Substitutions in a minibinder against a Streptomyces family I36 peptidase inhibitor

Target, the I36 inhibitor or possibly one domain of it: MRSARTLARTVCATAVLGTTVALGTGPVSAAPATTTASCAYPYVCIQRLSDGVIIGRFQDVTSGYQDLPSRPSNVNIINTRHDDVAYIRYGNGSKVCVAPDSTFYIKDYVLTGIRISSSATCS

Starting binder, 87 residues: LFELLQRIAQAQARLAAKQAVFRAFNAKPQVAQVKDPNGKKVPEGQGKNGAPYVYTRKEIKREMRREIREVQRELRRLQRRLRRLLA

Backbone model:
Amino acid sequence: MRSARTLARTVCATAVLGTTVALGTGPVSAAPATTTASCAYPYVCIQRLSDGVIIGRFQDVTSGYQDLPSRPSNVNIINTRHDDVAYIRYGNGSKVCVAPDSTFYIKDYVLTGIRISSSATCS
Amino acid sequence: LFELLQRIAQAQARLAAKQAVFRAFNAKPQVAQVKDPNGKKVPEGQGKNGAPYVYTRKEIKREMRREIREVQRELRRLQRRLRRLLA
Repeated sequence: MRSARTLARTVCATAVLGTTVALGTGPVSAAPATTTASCAYPYVCIQRLSDGVIIGRFQDVTSGYQDLPSRPSNVNIINTRHDDVAYIRYGNGSKVCVAPDSTFYIKDYVLTGIRISSSATCS
Repeated sequence: LFELLQRIAQAQARLAAKQAVFRAFNAKPQVAQVKDPNGKKVPEGQGKNGAPYVYTRKEIKREMRREIREVQRELRRLQRRLRRLLA
């Protein structure tokens, strides 16, 4: 078995894809772990900073927060919507409102909820 | 040898990932309002008294660039080791 190219491809594919496909196995409904996919309209995405993977995608406007049971941390929030803000709830009760067409960087704090509002402005 | 090749592939993947995150971050402005648990606004560059720190765009870019440089250095070290083994 002298296929160094094959071994490299096998190692890369097996290690990365297997880990990525583990999908966080939780019901968090991490969006498909397409590591190269950008966050597209109309989604609000949670992007893991360490590897750029979109670990959550949301498009429904809701009156209440959708729980994030995986309690993700160290993420970028990407709001691709044009007329809706995205609210993020932290584990300590702090909240963030991410404007339309905007991002927000989160480090060292865990998220517990996300909500897309029909409002176009933070208030 | 096999372990070294695996480490190089992992470092290359991490580098690509961090560069992609940096590009995605740069593609949109950071416009957000942060409130502490009591509903008070937390200004950019602050985050004391129970509120999360609100990083400035400059701080974030500096950190992302630092992380990229770290992986580039690791990758260069690993590639030098490979060249020595294959020489």

The site lay mainly on the target's strands. Binder residues 29–35, a loop running into a short strand, made backbone hydrogen bonds with target T103, A99, C97 and K95. Nearby binder side chains gathered around target F104 and Y105, while binder K28 reached toward target D101 and binder P52 rested against target Y90 and Y109. All structures and outcomes here were computed by a predictive model rather than measured, and real binding may differ.

1. K28R replaced a binder loop lysine that lay against target I78, T80, S102 and T103 and formed a salt bridge with D101. Predicted affinity increased over the start, and this variant became the incumbent, the design on which further substitutions were made. Arginine touched the same residues without the salt bridge, so its broad guanidinium group may have fitted this patch better.

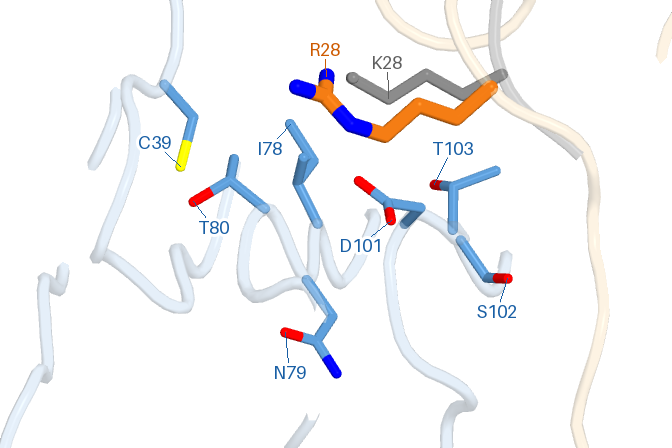
K28R beside target I78, T80, D101 and T103, with the old side chain gray, the new one orange and target residues blue. These views use one predicted model apiece and draw its polar contacts as dashes; the discussion ignores those that don't recur across predictions.

2. V34S changed the strand valine that sat against target V96 and F104. The substitution was expected to reduce affinity greatly. The binder could no longer be placed reliably, probably because serine supplied neither the hydrophobic surface nor the strand preference of valine.

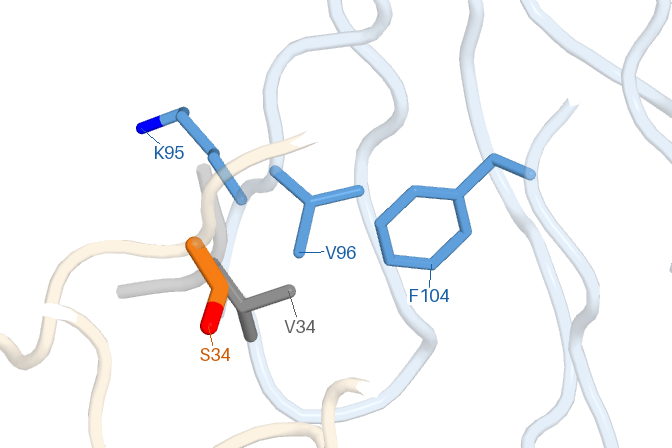
V34S with target K95, V96 and F104.

3. Q33L/I60F altered a strand glutamine, whose backbone paired with target C97, and a second-helix isoleucine touching target Y105. Predicted affinity decreased sharply, and no dependable binding arrangement emerged. Phenylalanine may have crowded Y105, but the effects of the two substitutions could not be separated.

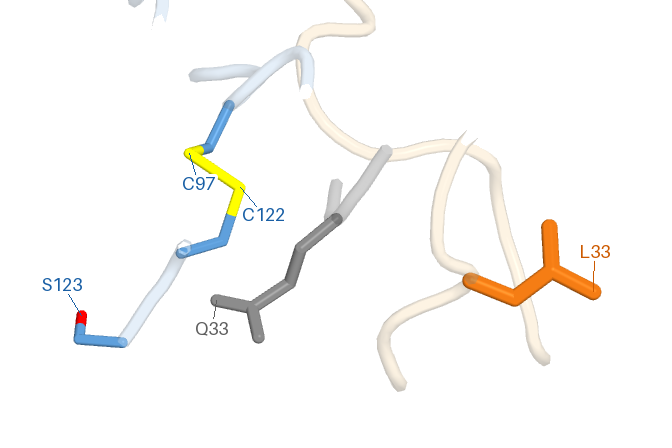
Q33L overlaid on the incumbent's pose, near target C97, C122 and S123.

4. R28L/Y55L put leucines in place of the arginine spanning target I78, T80 and D101–T103 and a loop tyrosine touching target Y105 and K107. The pair was predicted to diminish binding. Binder L28 no longer reached I78 or T80, and L55 kept only Y105. Shorter reach at either position could have been responsible.

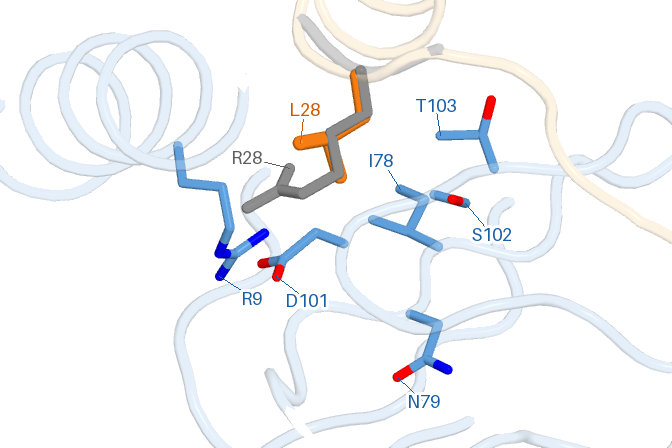
R28L in the variant's pose, near target I78, D101, S102 and T103.

5. R28N changed that arginine alone, at its patch around target I78 and D101. A large decrease in predicted affinity followed, and the binder's placement became uncertain. Asparagine, though polar, presumably lacked the length or positive charge that suited this spot.

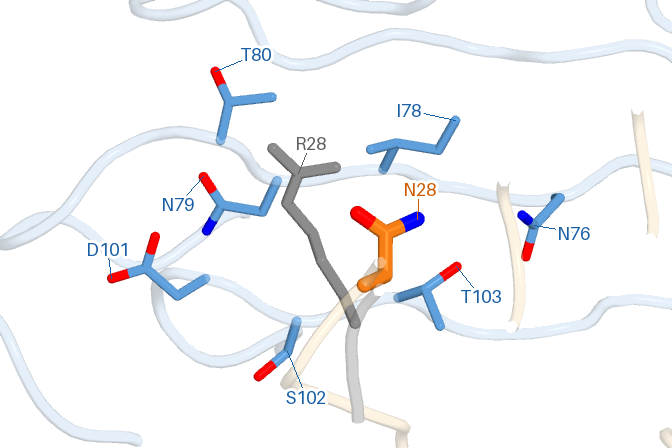
R28N overlaid on the incumbent's pose, near target I78, T80 and D101.

6. Y55N removed the loop ring that lay against target Y105 and K107. Predicted affinity was essentially unchanged, and the incumbent stayed. Asparagine still touched Y105, but the K107 contact disappeared, as did a hydrogen bond from the backbone of binder A51 to target Y109. Both appeared dispensable.

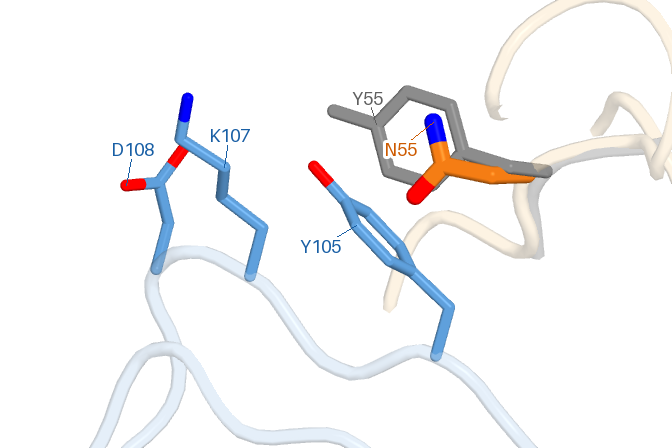
Y55N with target Y105, K107 and D108.

7. A51I enlarged the loop alanine whose backbone bonded to target Y109. This was expected to leave affinity about the same and was not kept. The hydrogen bond persisted and isoleucine added no contacts, consistent with a position that engaged the target through its main chain.

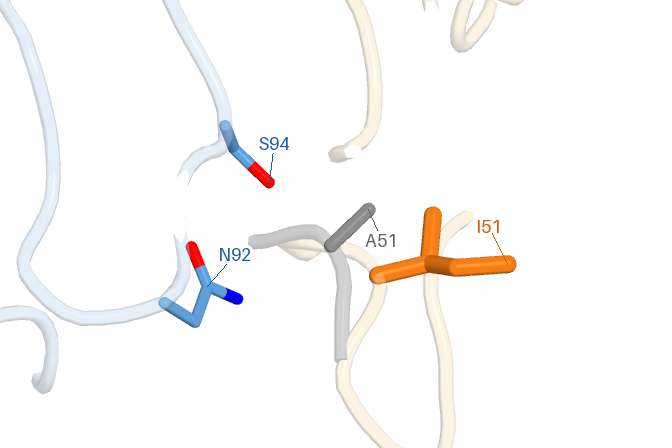
A51I with target N92 and S94.

8. Q33Y placed an aromatic ring at the strand position paired with target C97. Predicted affinity decreased. Tyrosine preserved the backbone bond and added contacts with target C122 and S123, so the contacts alone did not explain the loss.

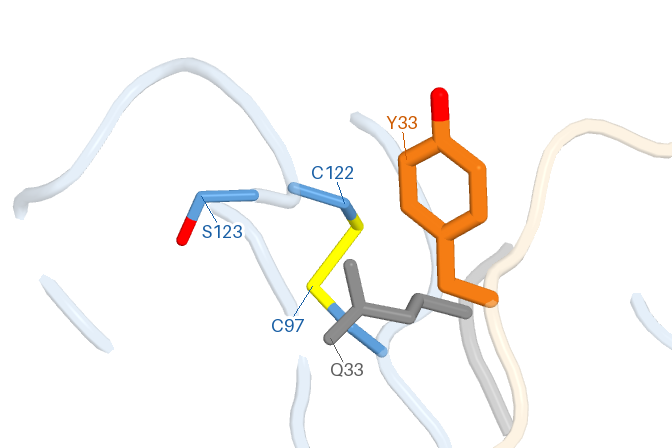
Q33Y with target C97, C122 and S123.

9. L86M exchanged a leucine near the end of the second helix that had no stable target contact. Predicted affinity held level, and the leucine was retained. Methionine likewise stayed out of the interface.

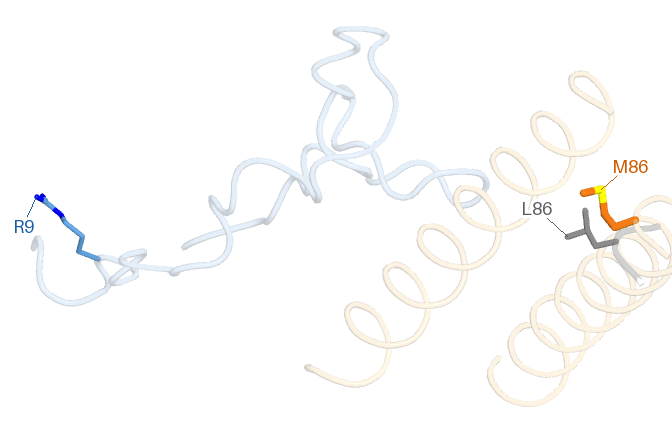
L86M with target R9.

10. V21S/M64Y changed a first-helix valine on target L49 and a second-helix methionine on target Y105. Together they were predicted to diminish binding severely, and the model found no convincing complex. Lost hydrophobic contact at L49 or crowding at Y105 was plausible, but neither was tested alone.

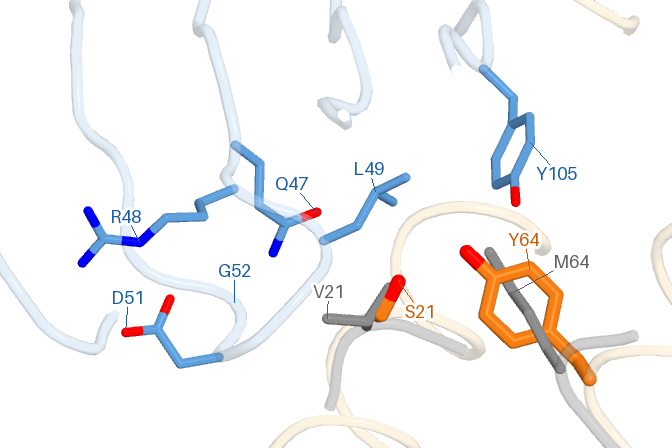
V21S/M64Y overlaid on the incumbent's pose, near target L49 and Y105.

11. L1E/I60E introduced glutamates at the binder's first residue, which had no lasting target contact, and at the isoleucine on target Y105. Predicted affinity decreased steeply, leaving the pose unresolved. A charge in the hydrophobic contact with Y105 seemed the likelier cause, although it was not isolated.

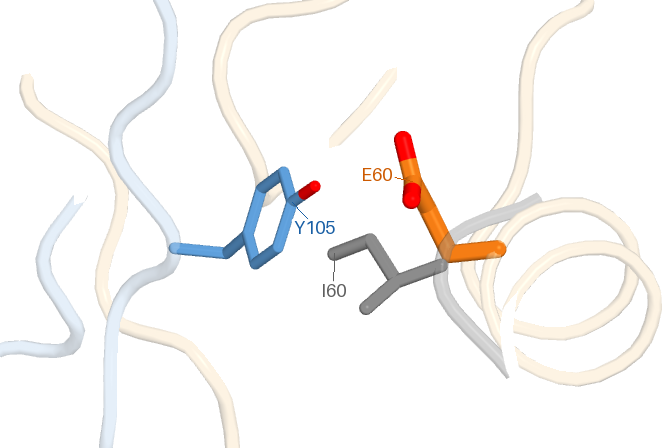
I60E overlaid on the incumbent's pose, beside target Y105.

12. F2W/A24G altered two first-helix residues: F2 had no stable contact in the incumbent, and A24 only grazed target Q47. Little change in affinity was predicted, and neither substitution was kept. The new residues made no steady contacts, and binder V21 left target L49, suggesting that this contact was not essential.

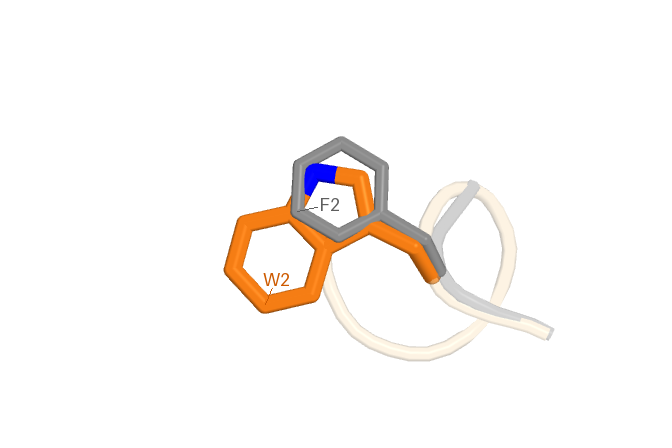
F2W in the variant's pose, with no target residue close enough to draw.

13. F25Y added a hydroxyl to a first-helix ring resting on target T103. It was expected to enhance affinity, and the incumbent now carried F25Y/K28R. Tyrosine still touched T103, while the binder shifted on the target. The hydroxyl may have suited the polar surroundings, but no new contact accounted for the gain.

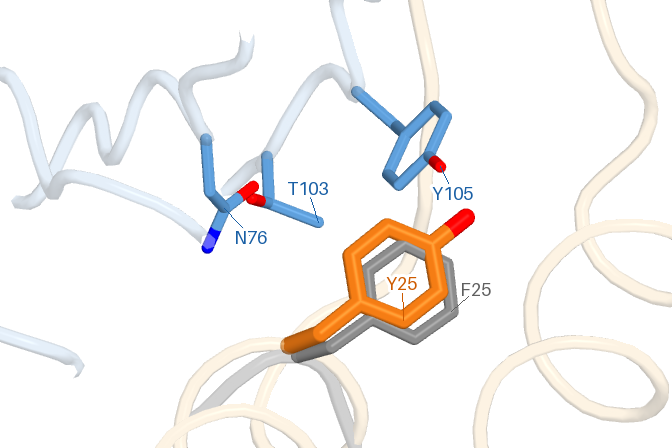
F25Y with target N76, T103 and Y105.

14. A20R/R28D replaced a first-helix alanine that brushed target Q47 and the arginine on target I78, T80, D101 and S102. The combination was expected to reduce affinity drastically, and no reliable pose remained. Repulsion between the short aspartate and target D101 would fit the earlier results at position 28, though A20R may also have contributed.

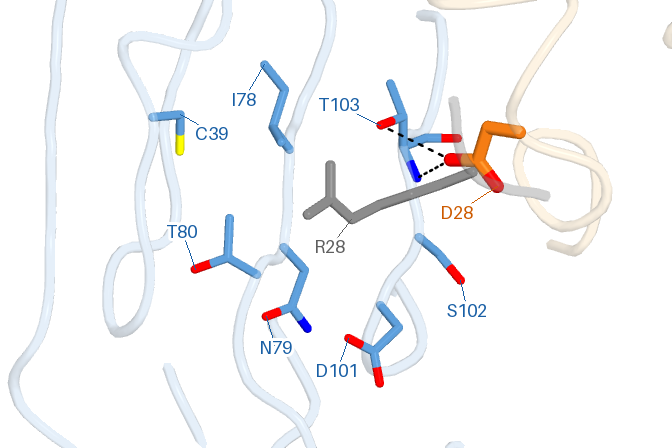
R28D with target I78, T80, D101 and S102.

15. P52R replaced the loop proline nestled against target Y90, S94 and Y109. Predicted affinity decreased greatly. Arginine made no stable contact, and the pose shifted: binder Y53 moved onto Y90 and Y109, while binder Q30 lost target T103 and binder G50 lost its backbone bond to target N92. Proline's compact ring probably both fitted the aromatic patch and shaped the loop.

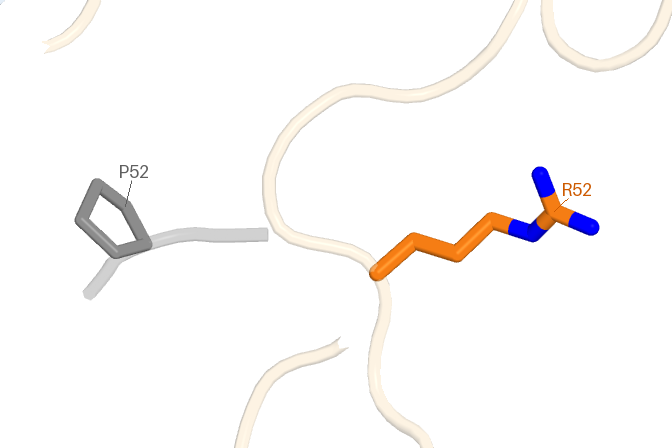
P52R in the variant's pose, with no target residue close enough to draw.

16. V21A/R57S shortened the valine on target L49 and a second-helix arginine in marginal contact with target T103. This variant was predicted to diminish binding heavily and could not be positioned with confidence. Both variants that shrank V21 had now fared badly, but each carried another substitution. Since losing the L49 contact had been tolerated in variant 12, any role for valine may have included supporting the binder's own fold.

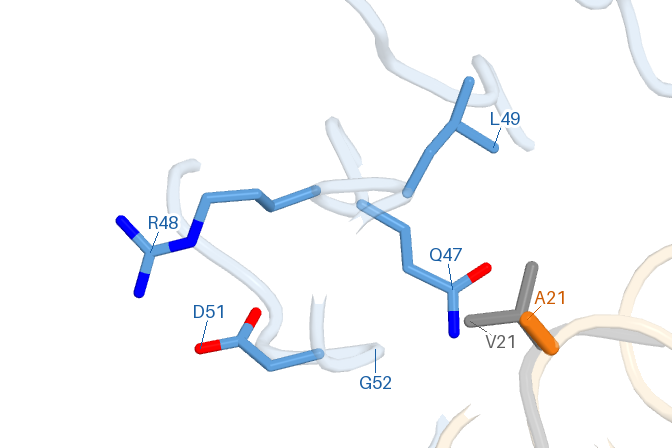
V21A overlaid on the incumbent's pose, near target Q47, L49 and D51.

17. R28K/I60A restored lysine where arginine touched target I78, T80, D101 and S102, and trimmed the isoleucine on target Y105. The pair was predicted to boost binding and was carried into the new incumbent. In a shifted pose, lysine regained the D101 salt bridge and the T103 contact, and alanine still touched Y105. Binder Y25 reached target N76, and the backbone of binder Y53 bonded to target Y109, while the bond from binder G50 to target N92 was lost. Because arginine had earlier outperformed lysine, the smaller residue 60 may have allowed a better seating, but neither substitution was tested alone in this background.

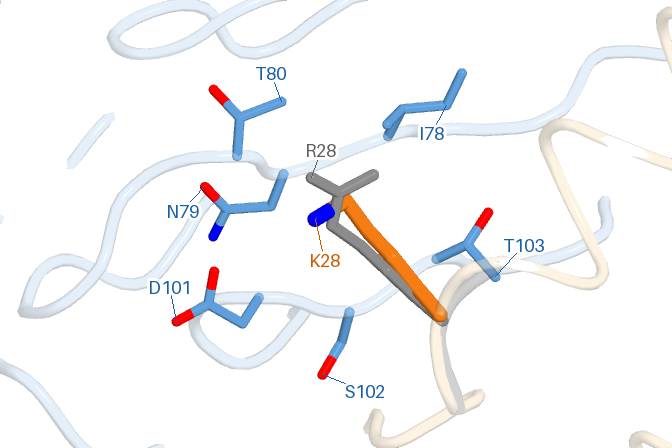
R28K in the variant's pose, near target I78, T80, D101 and T103.

18. I8F/A87I enlarged a first-helix residue and the binder's last residue, neither in steady contact with the target. Predicted affinity scarcely moved, so the incumbent stood. Both new side chains remained outside the interface, and binder Y25 lost target N76 at no evident cost.

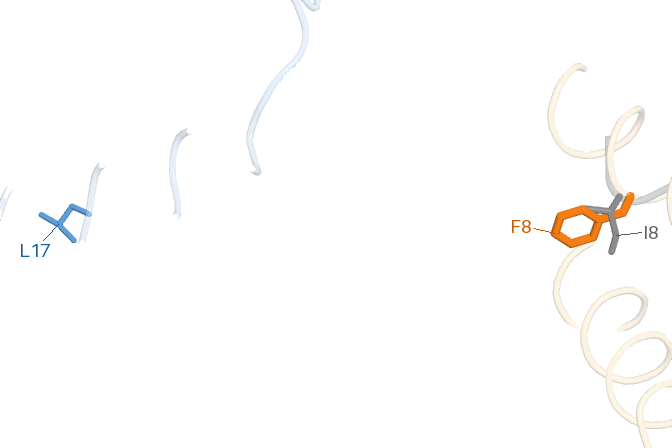
I8F with target L17.

19. Q19R/Q30F changed a first-helix glutamine with no stable contact and a loop glutamine that touched target T103 and F104 and hydrogen-bonded to the backbone of target Y105. Predicted affinity decreased sharply. Binder R19 made no steady contact, and F30 kept only F104. Binder V21 and Y25 lost target L49 and N76, while binder P29, P37 and G50 gained contacts at target D101 or N92. Phenylalanine's inability to form the side-chain hydrogen bond was a likely cause, though Q19R was not excluded.

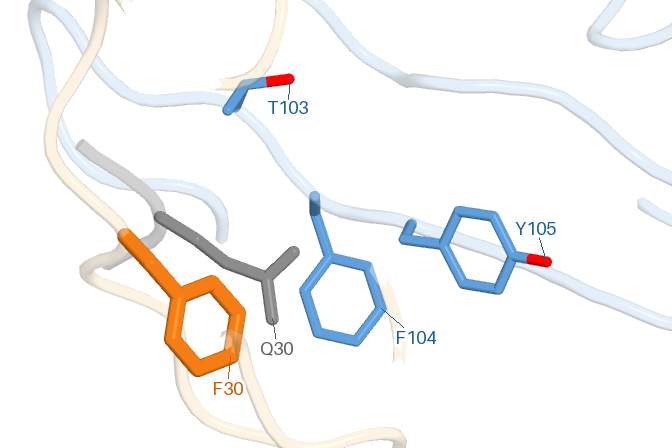
Q30F with target T103, F104 and Y105.

The best design was variant 17, whose modelled interface was confident and whose predicted affinity was far above that of the start. With position 28 back to lysine, its net change was F25Y/I60A.

Final binder: LFELLQRIAQAQARLAAKQAVFRAYNAKPQVAQVKDPNGKKVPEGQGKNGAPYVYTRKEAKREMRREIREVQRELRRLQRRLRRLLA

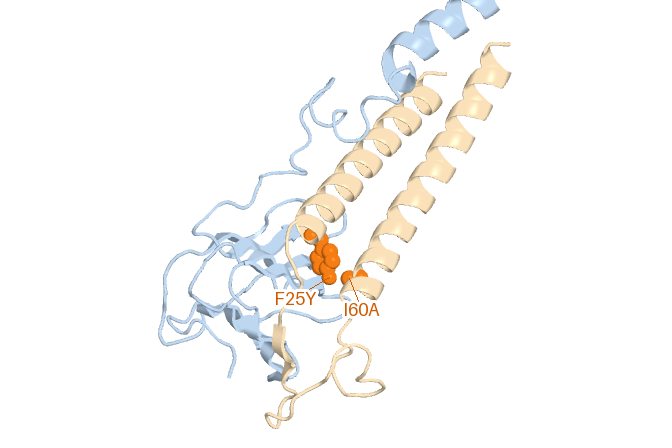
The final complex, with the target pale blue, the binder pale orange and the side chains of F25Y/I60A as orange spheres.

For this target, the predictions favored a binder whose residues 29–35 paired with the target backbone, with hydrophobic V34 against target V96 and F104 and, probably, a hydrogen-bonding glutamine at 30. They favored a long, positive side chain at binder position 28 beside target D101, proline at 52 against target Y90 and Y109, and tyrosine at 25 near target T103. Paired substitutions gave more tentative support to a small nonpolar residue at 60 and methionine at 64, both on target Y105, and to valine at 21. Binder positions 51 and 55 tolerated the single changes tried, and changes confined to residues outside the interface gained nothing. The choices to avoid were serine at 34, arginine at 52, tyrosine at 33 and short or acidic residues at 28, along with, less certainly, phenylalanine at 30 and bulky or charged residues at 60.